# Side-chain changes in a nanobody against a MaoC-like protein

The target was a bacterial MaoC-like domain-containing protein, and the sequence used may represent one domain of it.

Target sequence: MNIYKFEELSVGLKKSFEIKITETMMSDFCKLSSDINPLHTSEDYAKQAGFQSRVVYGQLVASFYSTLVGVHLPGKYAILQGIDTKFNKPVFVGDTLCIEGEISFKHDNFKLIEIKAKIRNQEKKKVSGAKITVGLLG

The binder was a nanobody (VHH) of 115 residues.

Starting sequence: QVQLQESGGGLVQAGGSLRLSCAVSGIAASSANVYWYRQAPGKQRELVAIILSTGILKYADSAKGRFTISRDNTKNTVYLQMDNLKPEDTAVYYCNARKFYDEYWGQGTQVTVSS

The two are predicted to dock like this:
């Protein structure tokens, strides 16, 4: 877990991490969210709809923006104040995602940063992007 | 096309009040972080107030207690209420919206505070 104080942050600072999407994550997110839509739960249904396999929840993929902010950039002192997210490509179980964030904006007087974030799969194709607004405690 | 149109500026005596409007078209104002900036002649542009898409409000020290930012979603408009105006508040006021990777600016509205 990183522990950046506000004064240690600068525009252009980048952090990234990787995560592999597992069957357990799918089942846990289904239980947590109550989202039983067959696109996420039925192989047959997803394949009939033209997808390679069951489609991973967009919100499960986006949950890693919380990890980006709360663990990596800025880490401990982060308070997530807003997120604007788009999904560009489907994600499947077994995909390895690289989540990268870069500080694109910093307001010293407001203890506020904005992070331009993206998620790419193992083929380096962008599956999601976000603009994240983060306030800092302390 | 996304457009921001400021209005409500003008000439006012010190101690007076103005309400600036930023009319937003092409996106919901609530889907963006909206900023009020001002720029006095010969000075750098400065941020005075913020309303985040989540509704969180933030103010510069020079604006606290005198300025209020708000949003009316039915009119798709962001306001800056400016009370107890001082000559040093004289500037062009700009509305700025940031949504996802995009940034939009209005053309500005002049505020002139006479002593």
């Amino acid at each position: 877990m990183n522990i950046y104080k506000f004064e240690e942050l600068s525009v252009g600072l980048k952090k990234s991490f990787e995560i592999k999407i597992t069957e357990t994550m799918m089942s846990d997110f289904c239980k947590l969210s109550s989202d039983i839509n067959p696109l996420h739960t039925s192989e047959d249904y997803a394949k009939q709809a033209g997808f390679q396999s069951r489609v991973v929840y967009g919100q499960l993929v986006a949950s890693f923006y919380s990890t980006l902010v709360g663990v990596h950039l800025p880490g401990k002192y982060a308070i997530l104040q807003g997120i604007d997210t788009k999904f560009n490509k489907p994600v499947f179980v077994g995909d390895t995602l690289c989540i990268e964030g870069e500080i694109s904006f910093k307001h010293d007087n407001f203890k506020l940063i904005e992070i331009k974030a993206k998620i790419r799969n193992q083929e380096k194709k962008k599956v999601s992007g976000a603009k994240i607004t983060v306030g800092l405690l302390g | 096309q996304v457009q921001l149109q400021e209005s409500g500026g003008g000439l006012v005596q010190a101690g007076g009040s103005l309400r600036l409007s930023c009319a937003v078209s092409g996106i919901a104002a609530s889907s963006a972080n909206v900023y009020w900036y001002r720029q006095a002649p010969g000075k750098q542009r400065e941020l005075v107030a913020i309303i985040l898409s989540t509704g969180i409000l933030k103010y510069a020290d020079s604006a606290k207690g005198r300025f209020t930012i708000s949003r009316d979603n039915t009119k798709n408009t962001v306001y800056l209420q400016m009370d107890n105006l001082k000559p040093e508040d004289t500037a062009v006021y700009y509305c700025n919206a940031r949504k996802f990777y995009d940034e939009y600016w209005g053309q500005g509205t002049q505020v002139t505070v006479s002593s």

Residues are numbered sequentially along each chain, not by an antibody scheme. All structures and binding outcomes described here were computed rather than measured.

The site lay mostly on the target's β-strands. It mixed charged side chains (D84, K86, E114, K116, K131) with polar ones (Q81, H107, T133), the small residues G129 and A130, and the hydrophobic F105 and L112. A helix contributed F110.

In the starting model, the binder's CDR1 hydrogen-bonded to target E114 and T133. CDR2 lay against target Q81, F110, L112 and T133, while framework L47 met target H107 and F110. CDR3 reached from target F105 and E114 to the region around D84, K116 and A130. Each mutant was made from, and compared with, the best design so far, called the parent.

## Mutant 1: L52D and K99R

For the mutant with L52D and K99R, binding was expected to be weaker than the parent's. Binder L52, in CDR2, had rested against target T133, while K99, in CDR3, had only grazed target D84. The mutant could not be placed reliably on the target, so its contacts were unknown.

Replacing leucine with aspartate removes hydrophobic surface and adds a charge that is costly to shield from water. That was a plausible cause, but the two changes were not separated. Neither was kept.

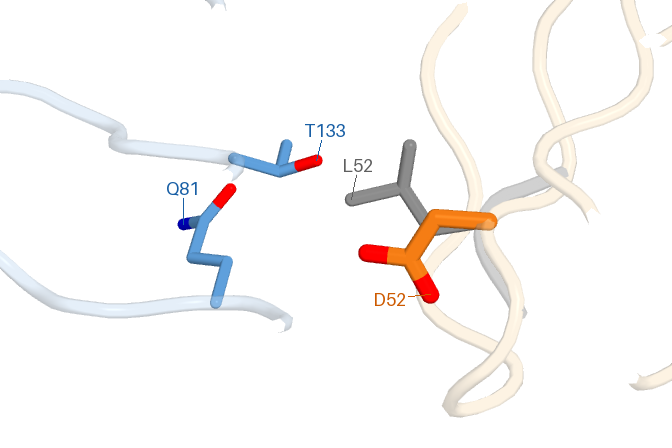
L52D near target Q81 and T133, with the mutant laid onto the parent's pose, the old side chain in gray, the new one in orange and target residues in blue. Here and below, any dashes link polar atoms that lie close in one sampled model; some don't hold up in repeat predictions, and the text doesn't count them.

## Mutant 2: I56V

As for I56V, the binder ended up with poorer predicted binding. Binder I56, in CDR2, had leaned on target Q81, and no dependable arrangement emerged with valine. Valine keeps the branched shape but is one carbon smaller, so the contact may have needed isoleucine's full reach. I56 stayed.

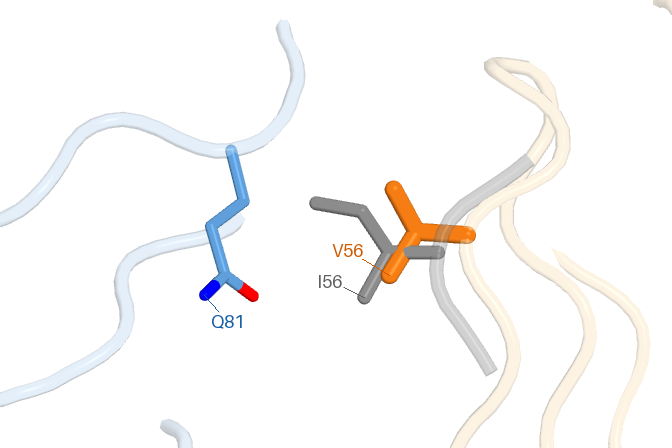
I56V beside target Q81.

## Mutant 3: Y101F

Introduced into the binder, Y101F lowered the predicted affinity. This CDR3 tyrosine had lain against target K116 and hydrogen-bonded to the backbone of target A117. The mutant's position on the target was uncertain. Because phenylalanine lacks only the hydroxyl, the result suggested that this polar group helped to seat the loop. The change was dropped.

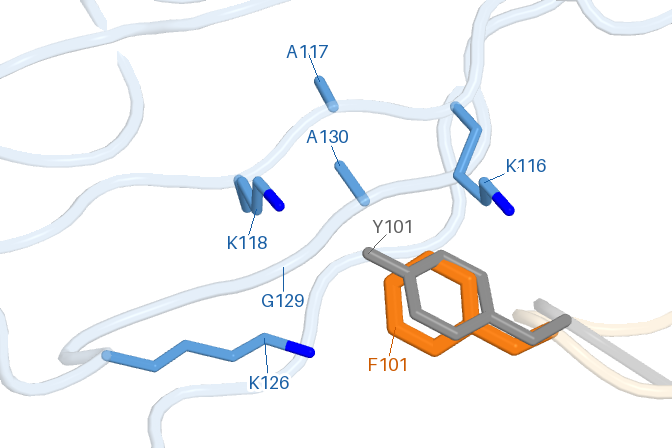
Y101F among target K116, A117, K126 and A130.

## Mutant 4: Y35N and T54N

The binder with Y35N and T54N was predicted to bind less avidly than the parent. Binder Y35, in CDR1, had hydrogen-bonded to target E114, and T54, in CDR2, to the backbone of target Q81. No trustworthy complex was obtained for the mutant.

Asparagine can form hydrogen bonds too, but it has neither tyrosine's ring and length nor threonine's shape. Either mismatch could have been responsible, and both changes were discarded.

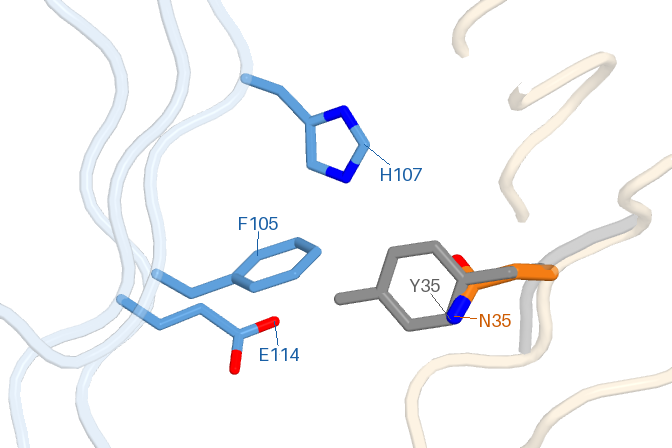
Y35N near target F105, H107 and E114, with the mutant laid onto the parent's pose.

## Mutant 5: T54Q

The prediction for T54Q was that it weakened binding. The parent's T54 had bonded to the backbone of target Q81, whereas glutamine's contacts could not be established. A backbone partner has little freedom to move, so a longer side chain may have overshot the distance that suited threonine. The starting design remained the parent.

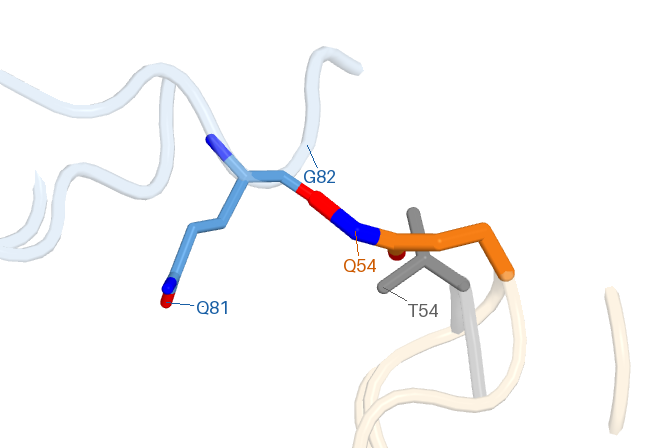
T54Q beside target Q81 and G82.

## Mutant 6: F100Y

F100Y rendered the modelled binder more potent at binding than the parent. Binder F100, in CDR3, had made a backbone hydrogen bond to target D84 and nestled against target D84, K86, G129 and A130. Tyrosine preserved all of this. Elsewhere, binder N33 gained a hydrogen bond to target E114, and binder Y35 came to rest on target F105.

The new hydroxyl had no identified bonding partner, so the local contacts did not explain the gain. It may have suited the charged surroundings or subtly shifted how the binder sat. This mutant became the parent.

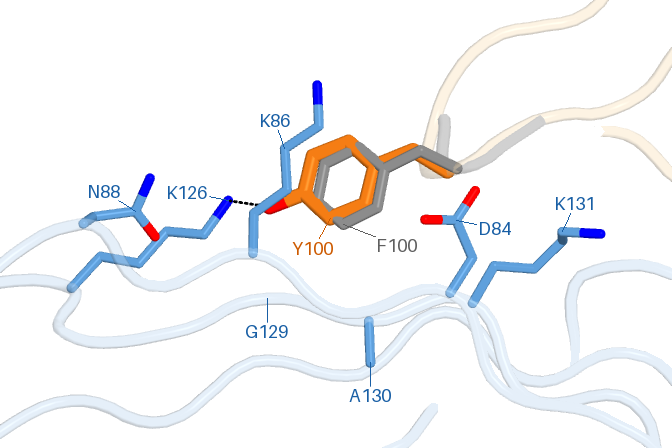
F100Y among target D84, K86, N88, G129 and A130.

## Mutant 7: Y100R

For the Y100R mutant, binding was expected to be far weaker than the parent's. Binder Y100 had fitted against target D84, K86, G129 and A130, but arginine yielded no convincing placement. Although arginine might in principle pair with target D84, it would also bring positive charge near K86 and replace a rigid ring with a flexible chain. Y100 was retained.

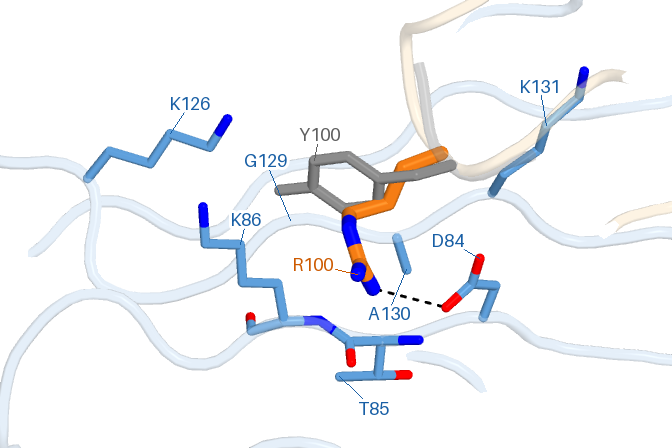
Y100R among target D84, K86, G129, A130 and K131.

## Mutant 8: K58T and Y101W

As for K58T with Y101W, the binder ended up binding worse in the prediction. In CDR2, K58 had hydrogen-bonded to target Q81 and lain along target F110 and L112. The shorter threonine kept only the F110 contact.

In this parent, binder Y101 touched target K116 and K126, with hydrogen bonds to K126 and the A117 backbone. Tryptophan still touched both lysines and added target G129, but exchanged those bonds for one to the backbone of target A130. Binder N33 also lost its bond to target E114, and Y35 its contact with target F105. Either change could have caused the decline, and neither was carried forward.

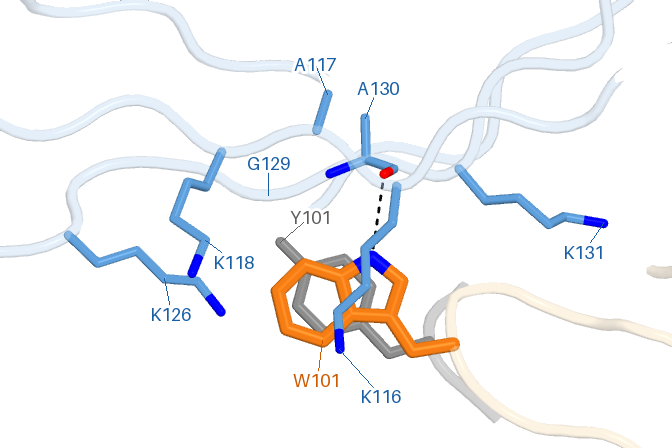
Y101W among target K116, A117, K126, G129 and A130.

## Mutant 9: Y59F

Introduced into the binder, Y59F left the predicted affinity about the same. Both tyrosine and phenylalanine at this CDR2 position merely brushed target F110, so the hydroxyl probably contributed little. Binder Y101 picked up a contact with target A130, without evident benefit. The parent was kept.

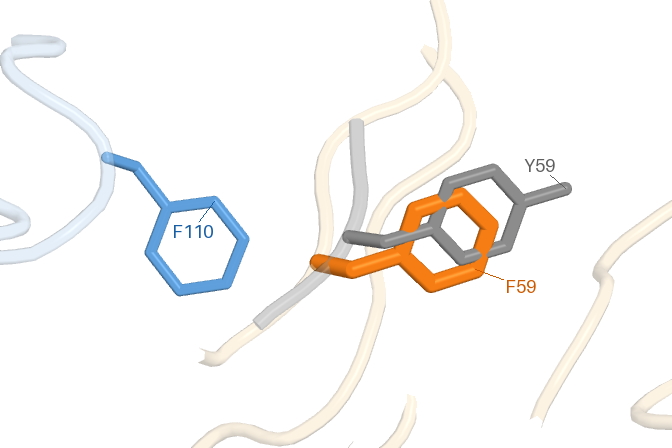
Y59F near target F110.

## Mutant 10: Y100D

The binder with Y100D was predicted to bind far less avidly than the parent. Tyrosine had covered target D84, K86, G129 and A130, while the aspartate mutant had no well-defined binding geometry. Aspartate is probably too short to cover that surface, and repulsion from target D84 may have outweighed any attraction to K86. The change was rejected.

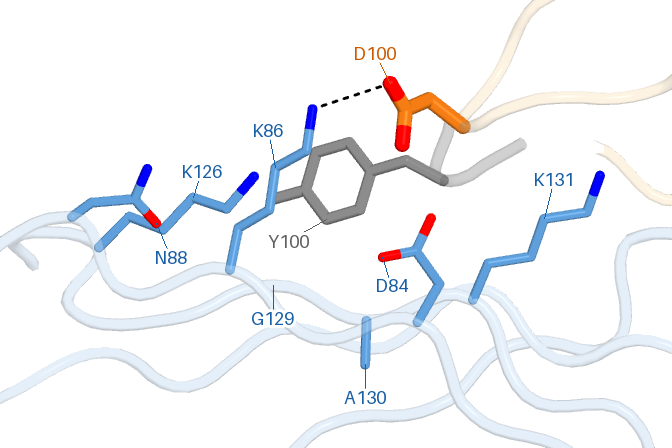
Y100D among target D84, K86, N88, G129 and A130.

## Mutant 11: N33D

The prediction for N33D was that it strengthened binding. Binder N33, in CDR1, had hydrogen-bonded to target E114 and T133. Aspartate kept the T133 bond and formed a salt bridge with target K131, although it lost the E114 bond and put a like charge close to that glutamate.

Asparagine and aspartate are nearly the same shape, so the change added a charge with little need for rearrangement. Attraction to the lysine apparently outweighed the repulsion. The new parent carried N33D and F100Y.

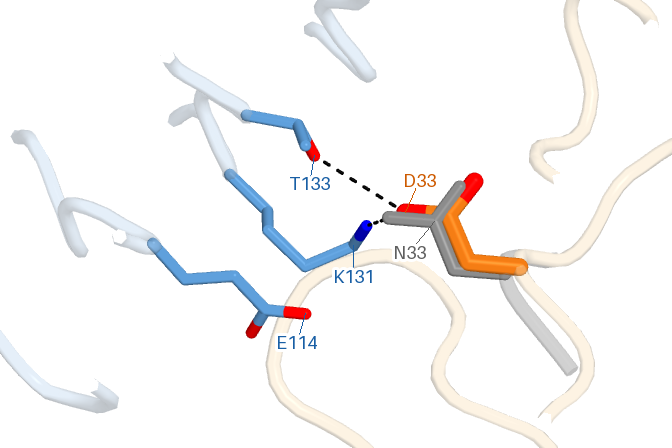
N33D beside target E114, K131 and T133.

## Mutant 12: Y100N

Y100N rendered the modelled binder far less potent at binding than the parent. Binder Y100 had still sat against target D84, K86, G129 and A130, and with asparagine the complex could not be modelled with confidence. Since asparagine is neutral, unsuitable charge could not account for all the losses at this position. The missing aromatic ring was the likelier common cause. The parent stood.

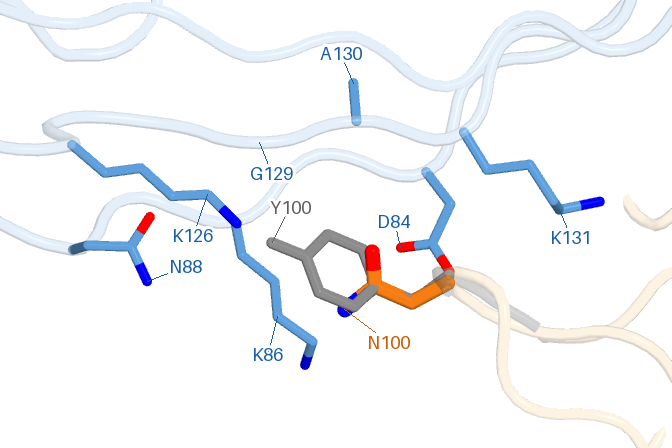
Y100N among target D84, K86, N88, G129 and A130.

## Mutant 13: T54S and Y100F

For the mutant with T54S and Y100F, binding was expected to be weaker than the parent's. Binder S54 preserved the bond to the backbone of target Q81, and F100 reproduced tyrosine's contacts. Binder R98 even gained a backbone hydrogen bond to target K131.

The contacts therefore did not explain the decline. It agreed with the earlier preference for tyrosine at position 100, although losing threonine's methyl group may also have mattered. Both changes were set aside.

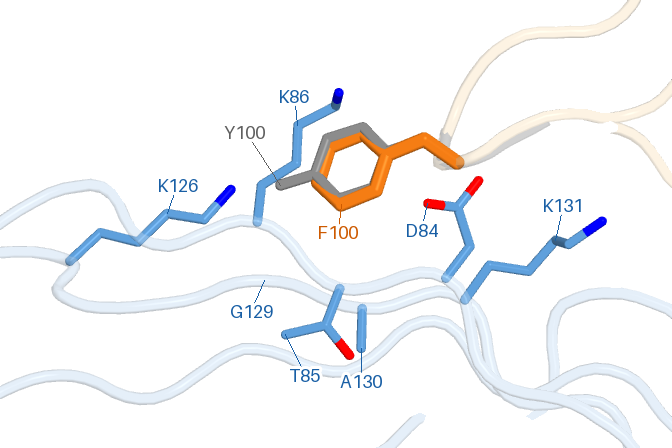
Y100F among target D84, K86, G129, A130 and K131.

## Mutant 14: Y35F and E103Q

As for Y35F with E103Q, the binder ended up with better predicted binding. Binder F35 kept the ring contact with target F105 while giving up tyrosine's hydrogen bond to target E114. Position 103, in CDR3, made no persistent target contact before or after.

A hydrogen bond to a carboxylate must repay the cost of displacing water, so the lost one may have been worth little. Removing the charge at 103 could also have acted indirectly, and neither change could be credited alone. Both joined N33D and F100Y in the parent.

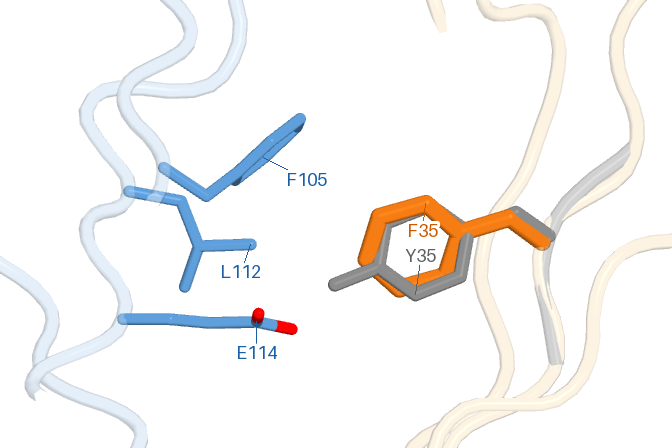
Y35F beside target F105, L112 and E114.

## Mutant 15: F35M and Y101Q

Introduced together, F35M and Y101Q severely compromised the predicted affinity. Binder F35 had met target F105, while Y101 had lain against target K116, K126 and A130 and bonded to K126 and the A117 backbone. No credible placement was found for the mutant. Both changes replaced a flat ring with a flexible chain, which probably loosened the fit, though their shares were unknown. Neither was kept.

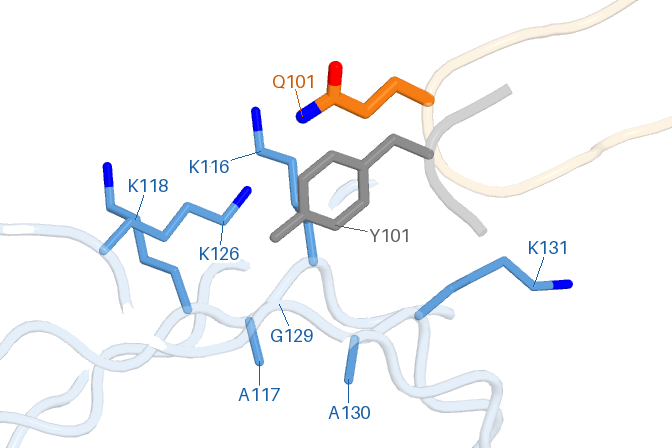
Y101Q among target K116, A117, K126 and A130.

## Mutant 16: F35G

The binder with F35G was predicted to bind far less avidly than the parent. Where binder F35 had pressed against target F105, glycine made no lasting contact. Removing the side chain probably left a gap and may also have made the binder's backbone more mobile. This single change supported a need for bulk at position 35, and F35 stayed.

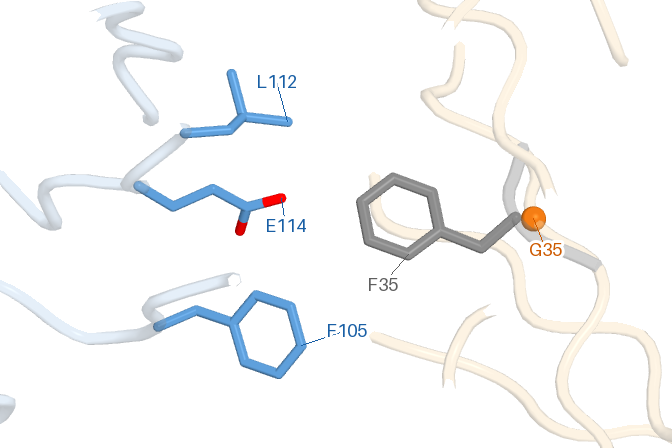
F35G beside target F105, L112 and E114.

## Mutant 17: Y100R

The prediction for Y100R in this parent was that it greatly weakened binding. Tyrosine had kept its backbone bond to target D84 and its fit against target D84, K86, G129 and A130, whereas the arginine mutant again could not be positioned reliably. The gains made elsewhere evidently did not make the ring dispensable. The change was discarded.

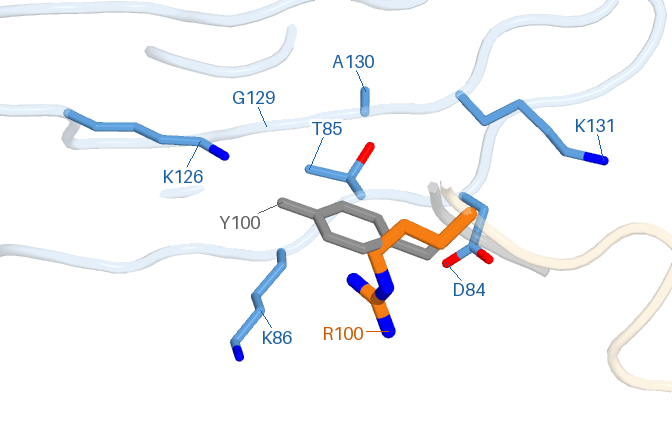
Y100R among target D84, K86, G129, A130 and K131.

## The best design and what the target favored

The best design was mutant 14, which carried N33D, Y35F, F100Y and E103Q. Its predicted binding was far better than the starting design's, and its interface was modelled with moderate confidence.

Final sequence: QVQLQESGGGLVQAGGSLRLSCAVSGIAASSADVFWYRQAPGKQRELVAIILSTGILKYADSAKGRFTISRDNTKNTVYLQMDNLKPEDTAVYYCNARKYYDQYWGQGTQVTVSS

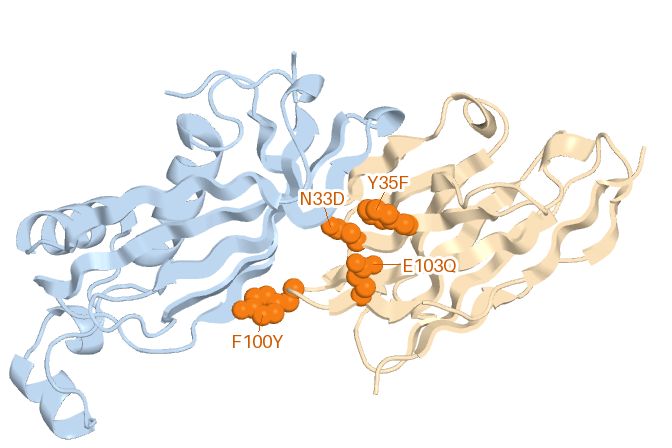
The whole final complex, with the target in pale blue, the binder in pale orange and the side chains that differ from the start as orange spheres.

The predictions favored aromatic side chains at binder positions 100, 101 and 35. At 100, against target D84, K86, G129 and A130, tyrosine did best and phenylalanine came next. At 101 they favored tyrosine, which bonded to target K126 and the A117 backbone. At 35 they favored a ring against target F105, with no need for a hydroxyl, at least alongside E103Q.

Around these rings, the predictions favored aspartate at binder 33, facing target K131 and T133, and retaining binder T54 and I56 beside target Q81. Binder L52 on target T133 and K58 on target Q81 and F110 also seemed worth keeping, though each was changed only in a pair. Binder L47, I50 and A60 met target F110, and R98 formed a salt bridge with target E114, but these positions were never varied.

The changes to avoid, by these predictions, were above all arginine, aspartate or asparagine at 100, glycine at 35, and the joint loss of the rings at 35 and 101. Even trimming a carbon from I56 or the hydroxyl from Y101 was disfavored, as was lengthening T54 to glutamine.